The target is ABC-three component system middle component 7, from Gammaproteobacteria.

Target sequence: MITPTKFTSLNESVLGKAPVILQALDASMSIHKLYSLVEKRFEDAGEFLYAIDVLYVLDAIQVDLVTGMVHKC

Starting nanobody, numbered sequentially along the chain: QVQLQESGGGLVQPGGSLRLSCAASGRIFGINIMSWFRQAPGKEREFVAVATRITGITFYADSVQGRFTVSRDDAKNTVYLQMNSLKPEDTAVYYCAIRQGPTLYSAKEYWGQGTQVTVSA

Backbone model:
């Protein structure tokens, strides 16, 4: 049996951390405010923003590309 | 499966400017982020800036906010760091990184070898 080391737990994957973002997002807020609320749950800003792009592609959030405001769908 | 090549480092006087480039080659996925980090002698590597591909969001470390600008040319899979108003404390090896995965559920981080930036009178 092959056990993937990179995916040992859903909580350690980007998808496993996506609910953390959604739970912190109340109505709308700036991307920087959102990061400040969840930053301890992510390795760095890059991991957070990767999760943001994933959530955007999945239509779980909307991002105003001019202002940086994030809205829960 | 991804190679990163930084360029544009050098020696510059305080107040000067430099533009760093980092070209990514190999398999590049549609969702990726490209970041700049730096490491000064005797210090831990620190985040500098990041640019996302899909949403176009950029983040900066507080120490460089307003002086540095990150941008991307996705046709060339290249990220840039425009560094203005450079200070001696910006002296470091600057590393480029790309974070991407084979699926939407995971990501790996790939690093370049770094380029030296030295700011001194």

All structures and binding outcomes here come from computation; none has been measured.

## Round 1: N32->S

The CDR1 mutation N32->S is predicted to bind worse, so the starting nanobody remains the working design. The asparagine only grazes target Y50 and D53, and the serine makes no lasting contact. The cost may be indirect: binder I54 loses its backbone hydrogen bond to target D53, suggesting that N32 helps position CDR2.

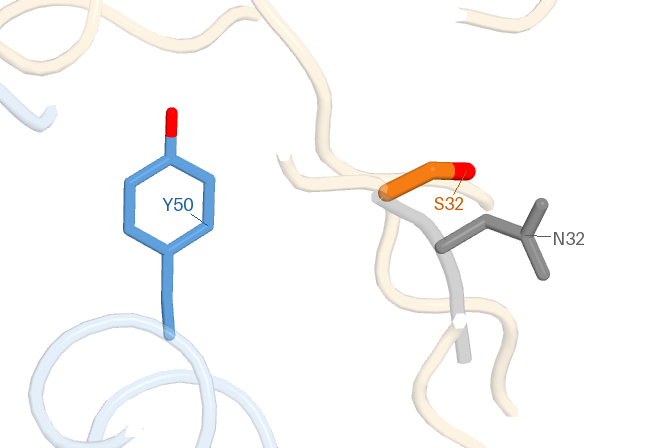
N32->S beside target Y50, with the old side chain gray, the new one orange and target residues blue. Dashes in these pictures mark polar contacts in a single prediction; the text counts only contacts that most of the models share.

## Round 2: G56->R/I57->R

G56->R/I57->R, in CDR2, is computed to be favorable and becomes the working design. Binder I57 lies against target I31 and L49, whereas R57 hydrogen-bonds to the backbone of target L65, a reach and chemistry that isoleucine lacks. Position 56 has no stable contact before or after. In CDR3, the backbone of G101 gains a hydrogen bond to target Y50. The credit belongs to the two mutations jointly.

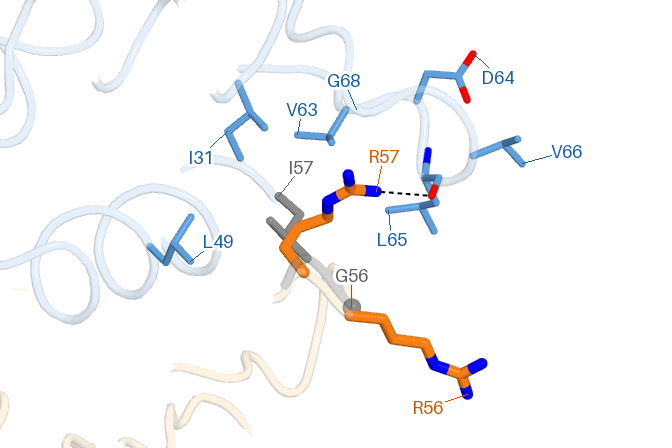
G56->R/I57->R with target I31, L49, L65 and nearby residues.

## Round 3: I33->V

With I33->V in CDR1, the nanobody is predicted to bind more tightly, and the mutation is kept. Valine preserves the isoleucine's contacts with target G46 and Y50 and adds L49. Binder R56 also meets target L65, and binder F59 reaches target F48. Being one carbon smaller probably lets the residue settle closer to the helix.

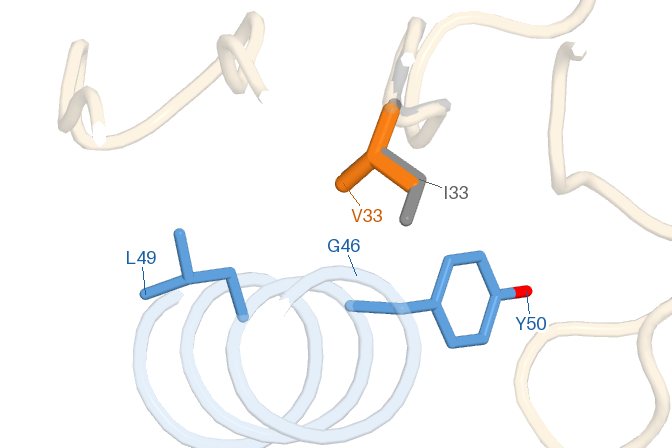
I33->V with target G46, L49 and Y50, the old binder superposed on the new pose.

## Round 4: Q100->L

Q100->L in CDR3 is expected to hurt and is dropped. Both side chains merely brush target Y50, so leucine finds little to bury itself against. Binder F59 loses touch with target F48, but the local contacts do not explain the decline.

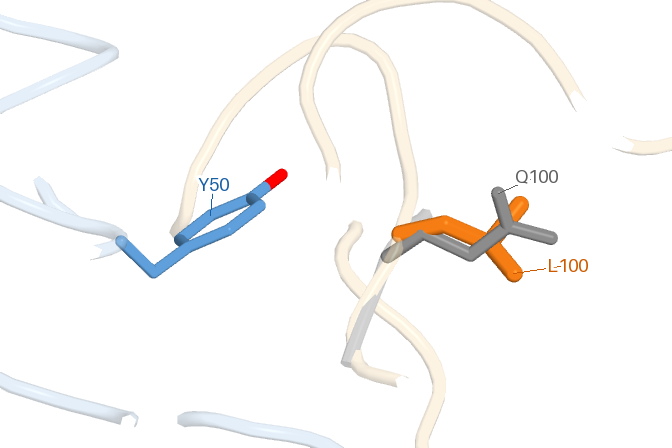
Q100->L near target Y50.

## Round 5: V33->M/T52->R

The pair V33->M/T52->R is predicted to be severely damaging and is discarded. Binder V33 and T52 both rest on target L49, with V33 also against G46 and Y50; the variant cannot be placed on the target with confidence. Long side chains likely crowd this close approach, though either or both could be responsible.

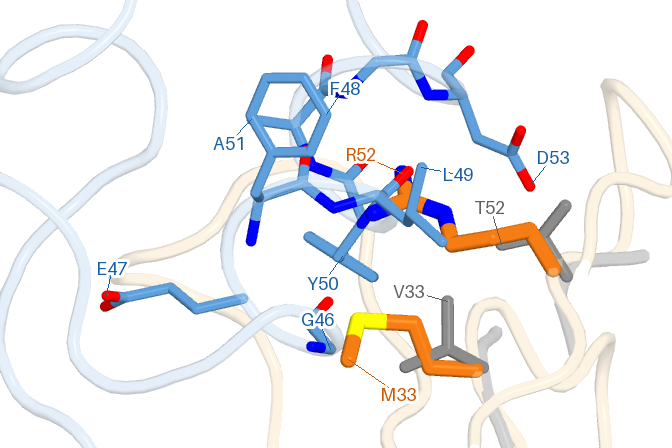
V33->M/T52->R superposed on the earlier pose, with target G46 through D53.

## Round 6: F59->N

F59->N in CDR2 is predicted to bind far worse, leaving the working design unchanged. The phenylalanine sits among target I31, H32, Y35, A45, F48 and L49, a largely nonpolar, aromatic pocket. With asparagine, no reliable binding mode emerges. A small polar amide presumably cannot replace the ring's buried surface.

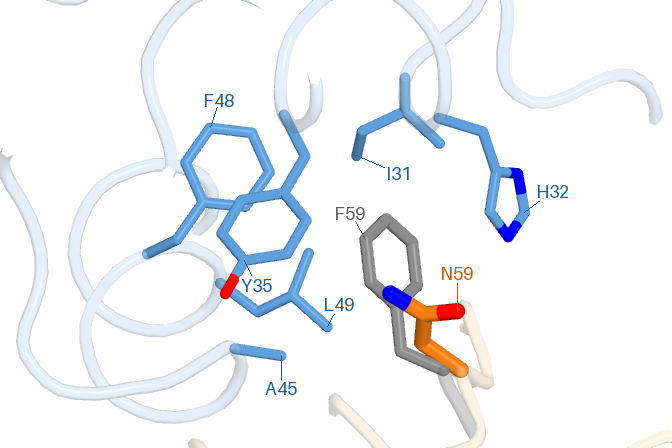
F59->N superposed on the earlier pose, with target I31, H32, Y35, A45, F48 and L49.

## Round 7: S35->T/Y110->T

S35->T/Y110->T is predicted to be tolerated, with no real gain, and is not kept. Binder position 35 just skims target G46 as either residue, and position 110 has no steady contact either way. Small gains and losses elsewhere appear to balance.

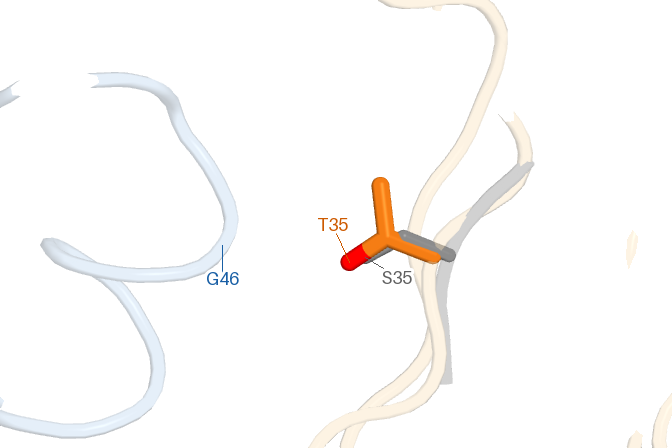
S35->T beside target G46.

## Round 8: V33->F

V33->F is computed to be strongly unfavorable, so valine stays. Its fit against target G46, L49 and Y50 gives way to a complex that cannot be modelled confidently. This time position 33 changes alone, and the likely reading is that there is no room for a ring.

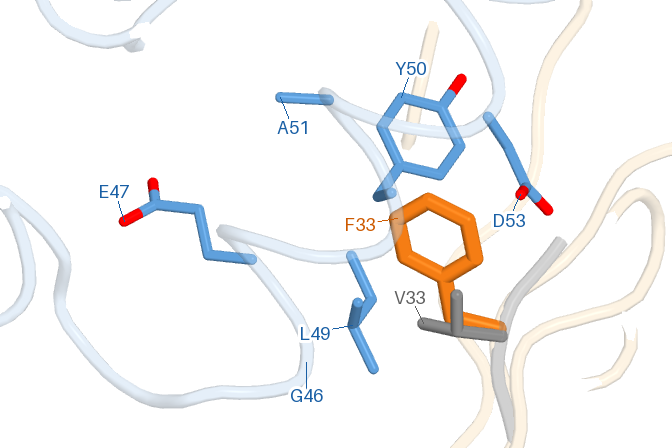
V33->F superposed on the earlier pose, with target G46, L49, Y50 and nearby residues.

## Round 9: R56->W

The R56->W variant is predicted to bind more weakly and is set aside. Binder R56 leans on target L65, while tryptophan finds no lasting partner. Arginine's flexible chain may reach a surface that the rigid indole cannot.

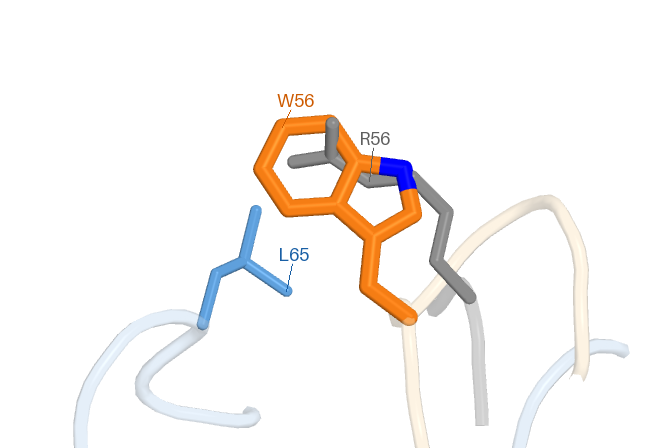
R56->W near target L65.

## Round 10: T52->S

T52->S in CDR2 is predicted to be advantageous and joins the working design. Serine retains the threonine's contact with target L49 and adds a hydrogen bond to target D53. Removing the methyl group plausibly frees the hydroxyl to face the carboxylate. Binder V50 also gains target L49, and the contact with target L65 passes from the side chain of binder R56 to that of R57.

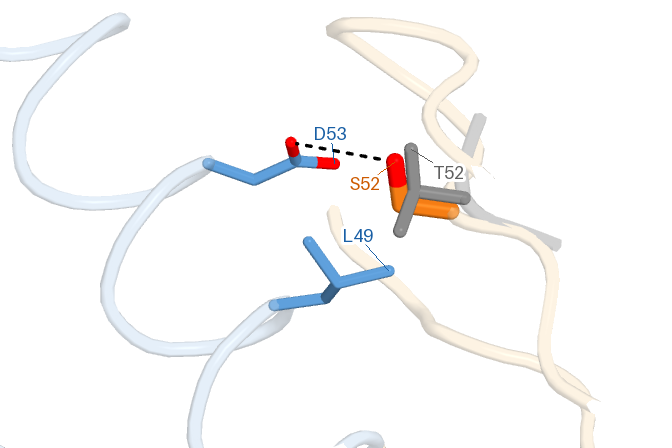
T52->S with target L49 and D53.

## Round 11: E109->F

The CDR3 mutation E109->F is expected to hurt greatly and is not adopted. Binder E109 lies near target D44, so removing its charge might seem to relieve repulsion, yet the variant yields no trustworthy pose. The contacts do not explain this; the glutamate may support the loop's shape, or the ring may be too bulky.

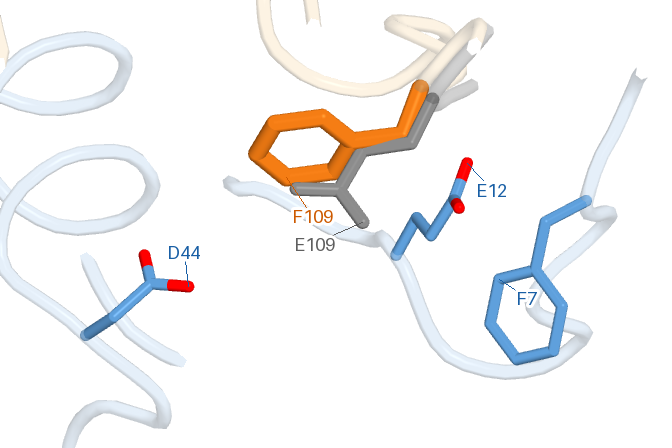
E109->F superposed on the earlier pose, with target F7, E12 and D44.

## Round 12: V33->L/L104->R

V33->L/L104->R is predicted to bind worse, and the working design stands. Binder L33 touches the same target residues as valine, G46, L49 and Y50. Binder L104 lightly meets target V14, Y50, V54 and L58, of which arginine retains only V54. Binder I54 and T55 also lose their backbone hydrogen bonds to target D53. Extra bulk at 33 or charge beside a nonpolar patch could each be the cause.

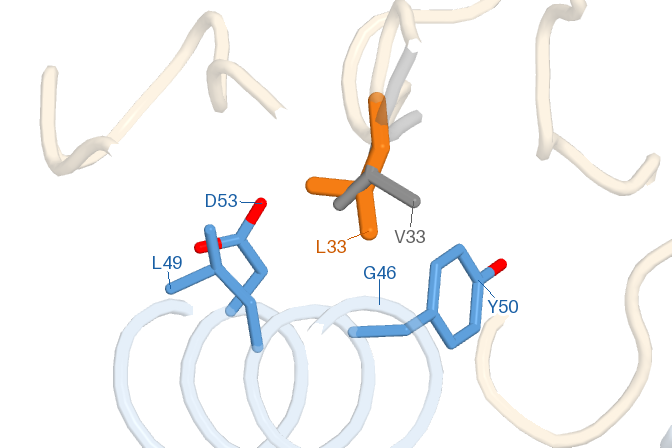
V33->L with target G46, L49, Y50 and D53.

## Round 13: T55->W/R57->K

T55->W/R57->K is computed to be highly unfavorable and is rejected. Binder T55 hydrogen-bonds to target D53 through both backbone and side chain; tryptophan gives up these bonds and lies against target I31, I52 and V63. Binder R57 by now spans target I31, L49, L65 and G68, but lysine keeps only L49 and loses the bond to the L65 backbone. Binder I54 also loses its bond to D53. Together the mutations seem to dismantle CDR2's polar anchoring.

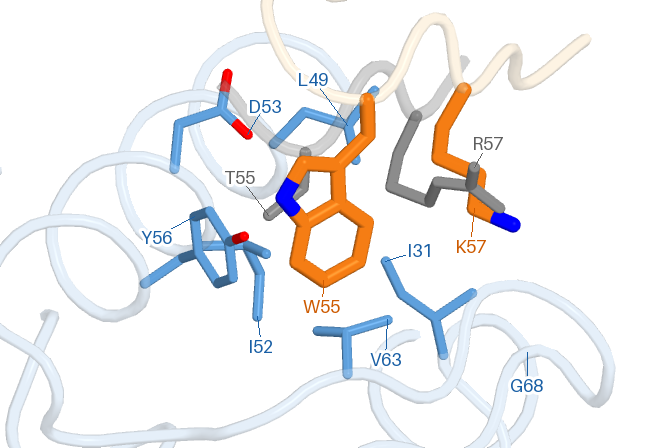
T55->W/R57->K with target I31, L49, I52, D53, Y56, V63 and G68.

## Round 14: Y105->D

Y105->D in CDR3 is predicted to bind about as well as the working design, and tyrosine is retained. It lies on target L15 and L58, with a backbone hydrogen bond to target V14. Aspartate still touches L15 but hydrogen-bonds to target S13 and the L15 backbone. The new polar contacts apparently offset what is lost.

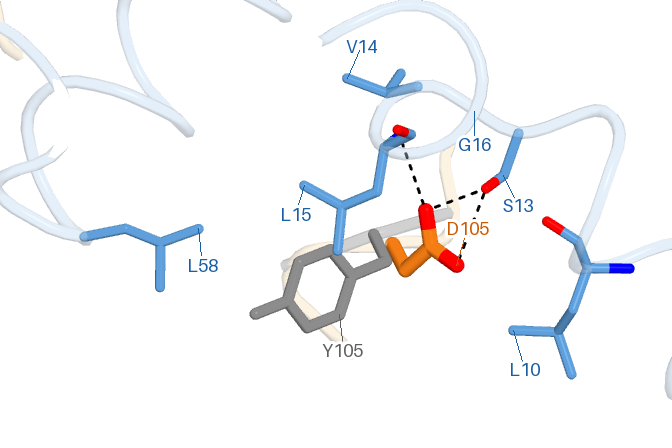
Y105->D with target S13, V14, L15, L58 and nearby residues.

## Round 15: Q100->G

Q100->G is computed to be neutral and is not carried forward. Glutamine grazes target Y50, and glycine grazes Y50 and L10. Around it, binder L104 gains a backbone hydrogen bond to target N11, while binder Y105 and A107 lose contact with target L15 and Y50, respectively. The glutamine thus seems dispensable, although leucine was a poor substitute.

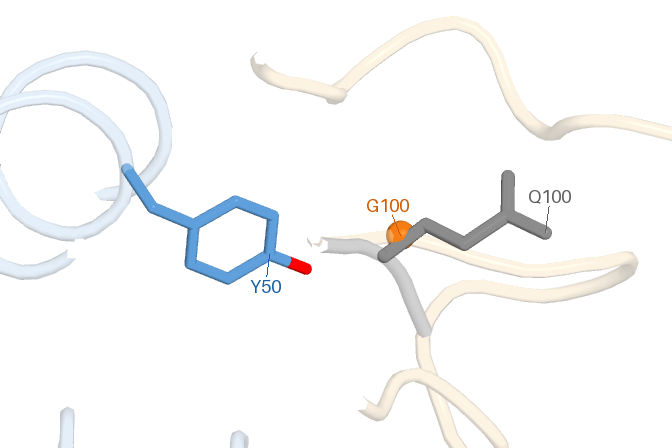
Q100->G near target Y50.

## Round 16: S52->T/R57->I

The double reversion S52->T/R57->I is predicted to bind more weakly and is dropped. Threonine loses the hydrogen bond to target D53, and isoleucine keeps target I31 and L49 but loses L65 and G68. The pose shifts, and binder I31 leaves target Y50, V54 and V57. Since round 10 already favored serine, the arginine's own share remains uncertain.

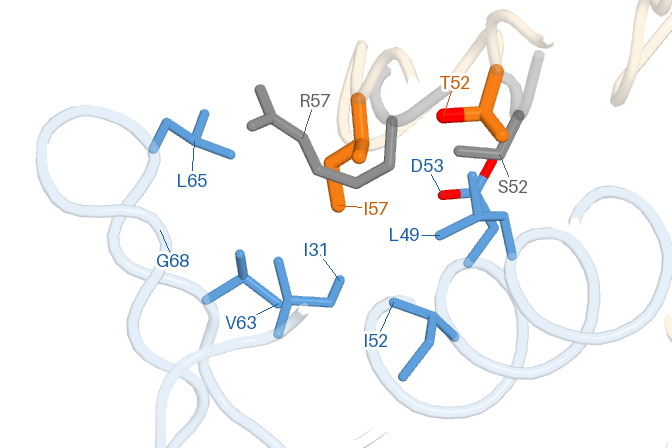
S52->T/R57->I with target I31, L49, D53, L65 and nearby residues.

## The final design

The best design is that of round 10, carrying I33->V/T52->S/G56->R/I57->R. It is predicted to bind far better than the start, with a confidently modelled interface.

Final sequence: QVQLQESGGGLVQPGGSLRLSCAASGRIFGINVMSWFRQAPGKEREFVAVASRITRRTFYADSVQGRFTVSRDDAKNTVYLQMNSLKPEDTAVYYCAIRQGPTLYSAKEYWGQGTQVTVSA

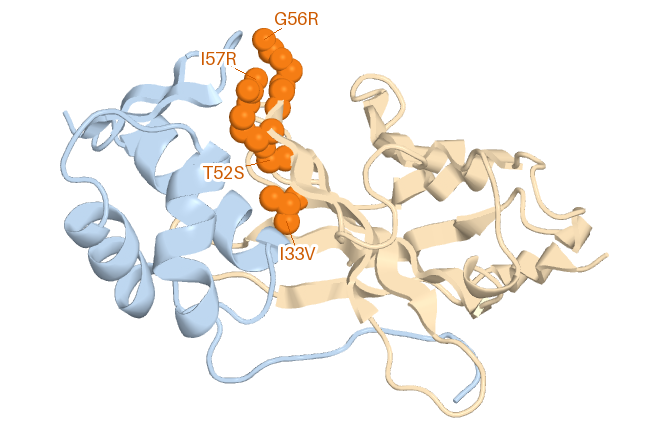
The final complex, target pale blue and binder pale orange, with side chains that differ from the start as orange spheres.

## What the target wants

The predictions favor a close fit to the target helix running from A45 to L58. Binder position 33 does best with a small nonpolar valine against target G46, L49 and Y50, and F59 supplies an aromatic ring for the neighboring pocket. Target D53 is best served by the small hydroxyl residues S52 and T55 and the backbone of binder I54 and T55. Arginines are favored at binder 56 and 57, the latter reaching the target L65 backbone. Binder I31 on target Y50, V54 and V57, and the R99 salt bridge to target D44, also carry the modelled interface, though neither residue was varied.

The predictions argue against bulk at binder 33, a small polar residue at 59, and the paired mutations that put large side chains at 52 or 55. They also disfavor W56, L100 and F109, and support keeping N32 despite its slight contact. Binder positions 35, 105 and 110 appear more forgiving.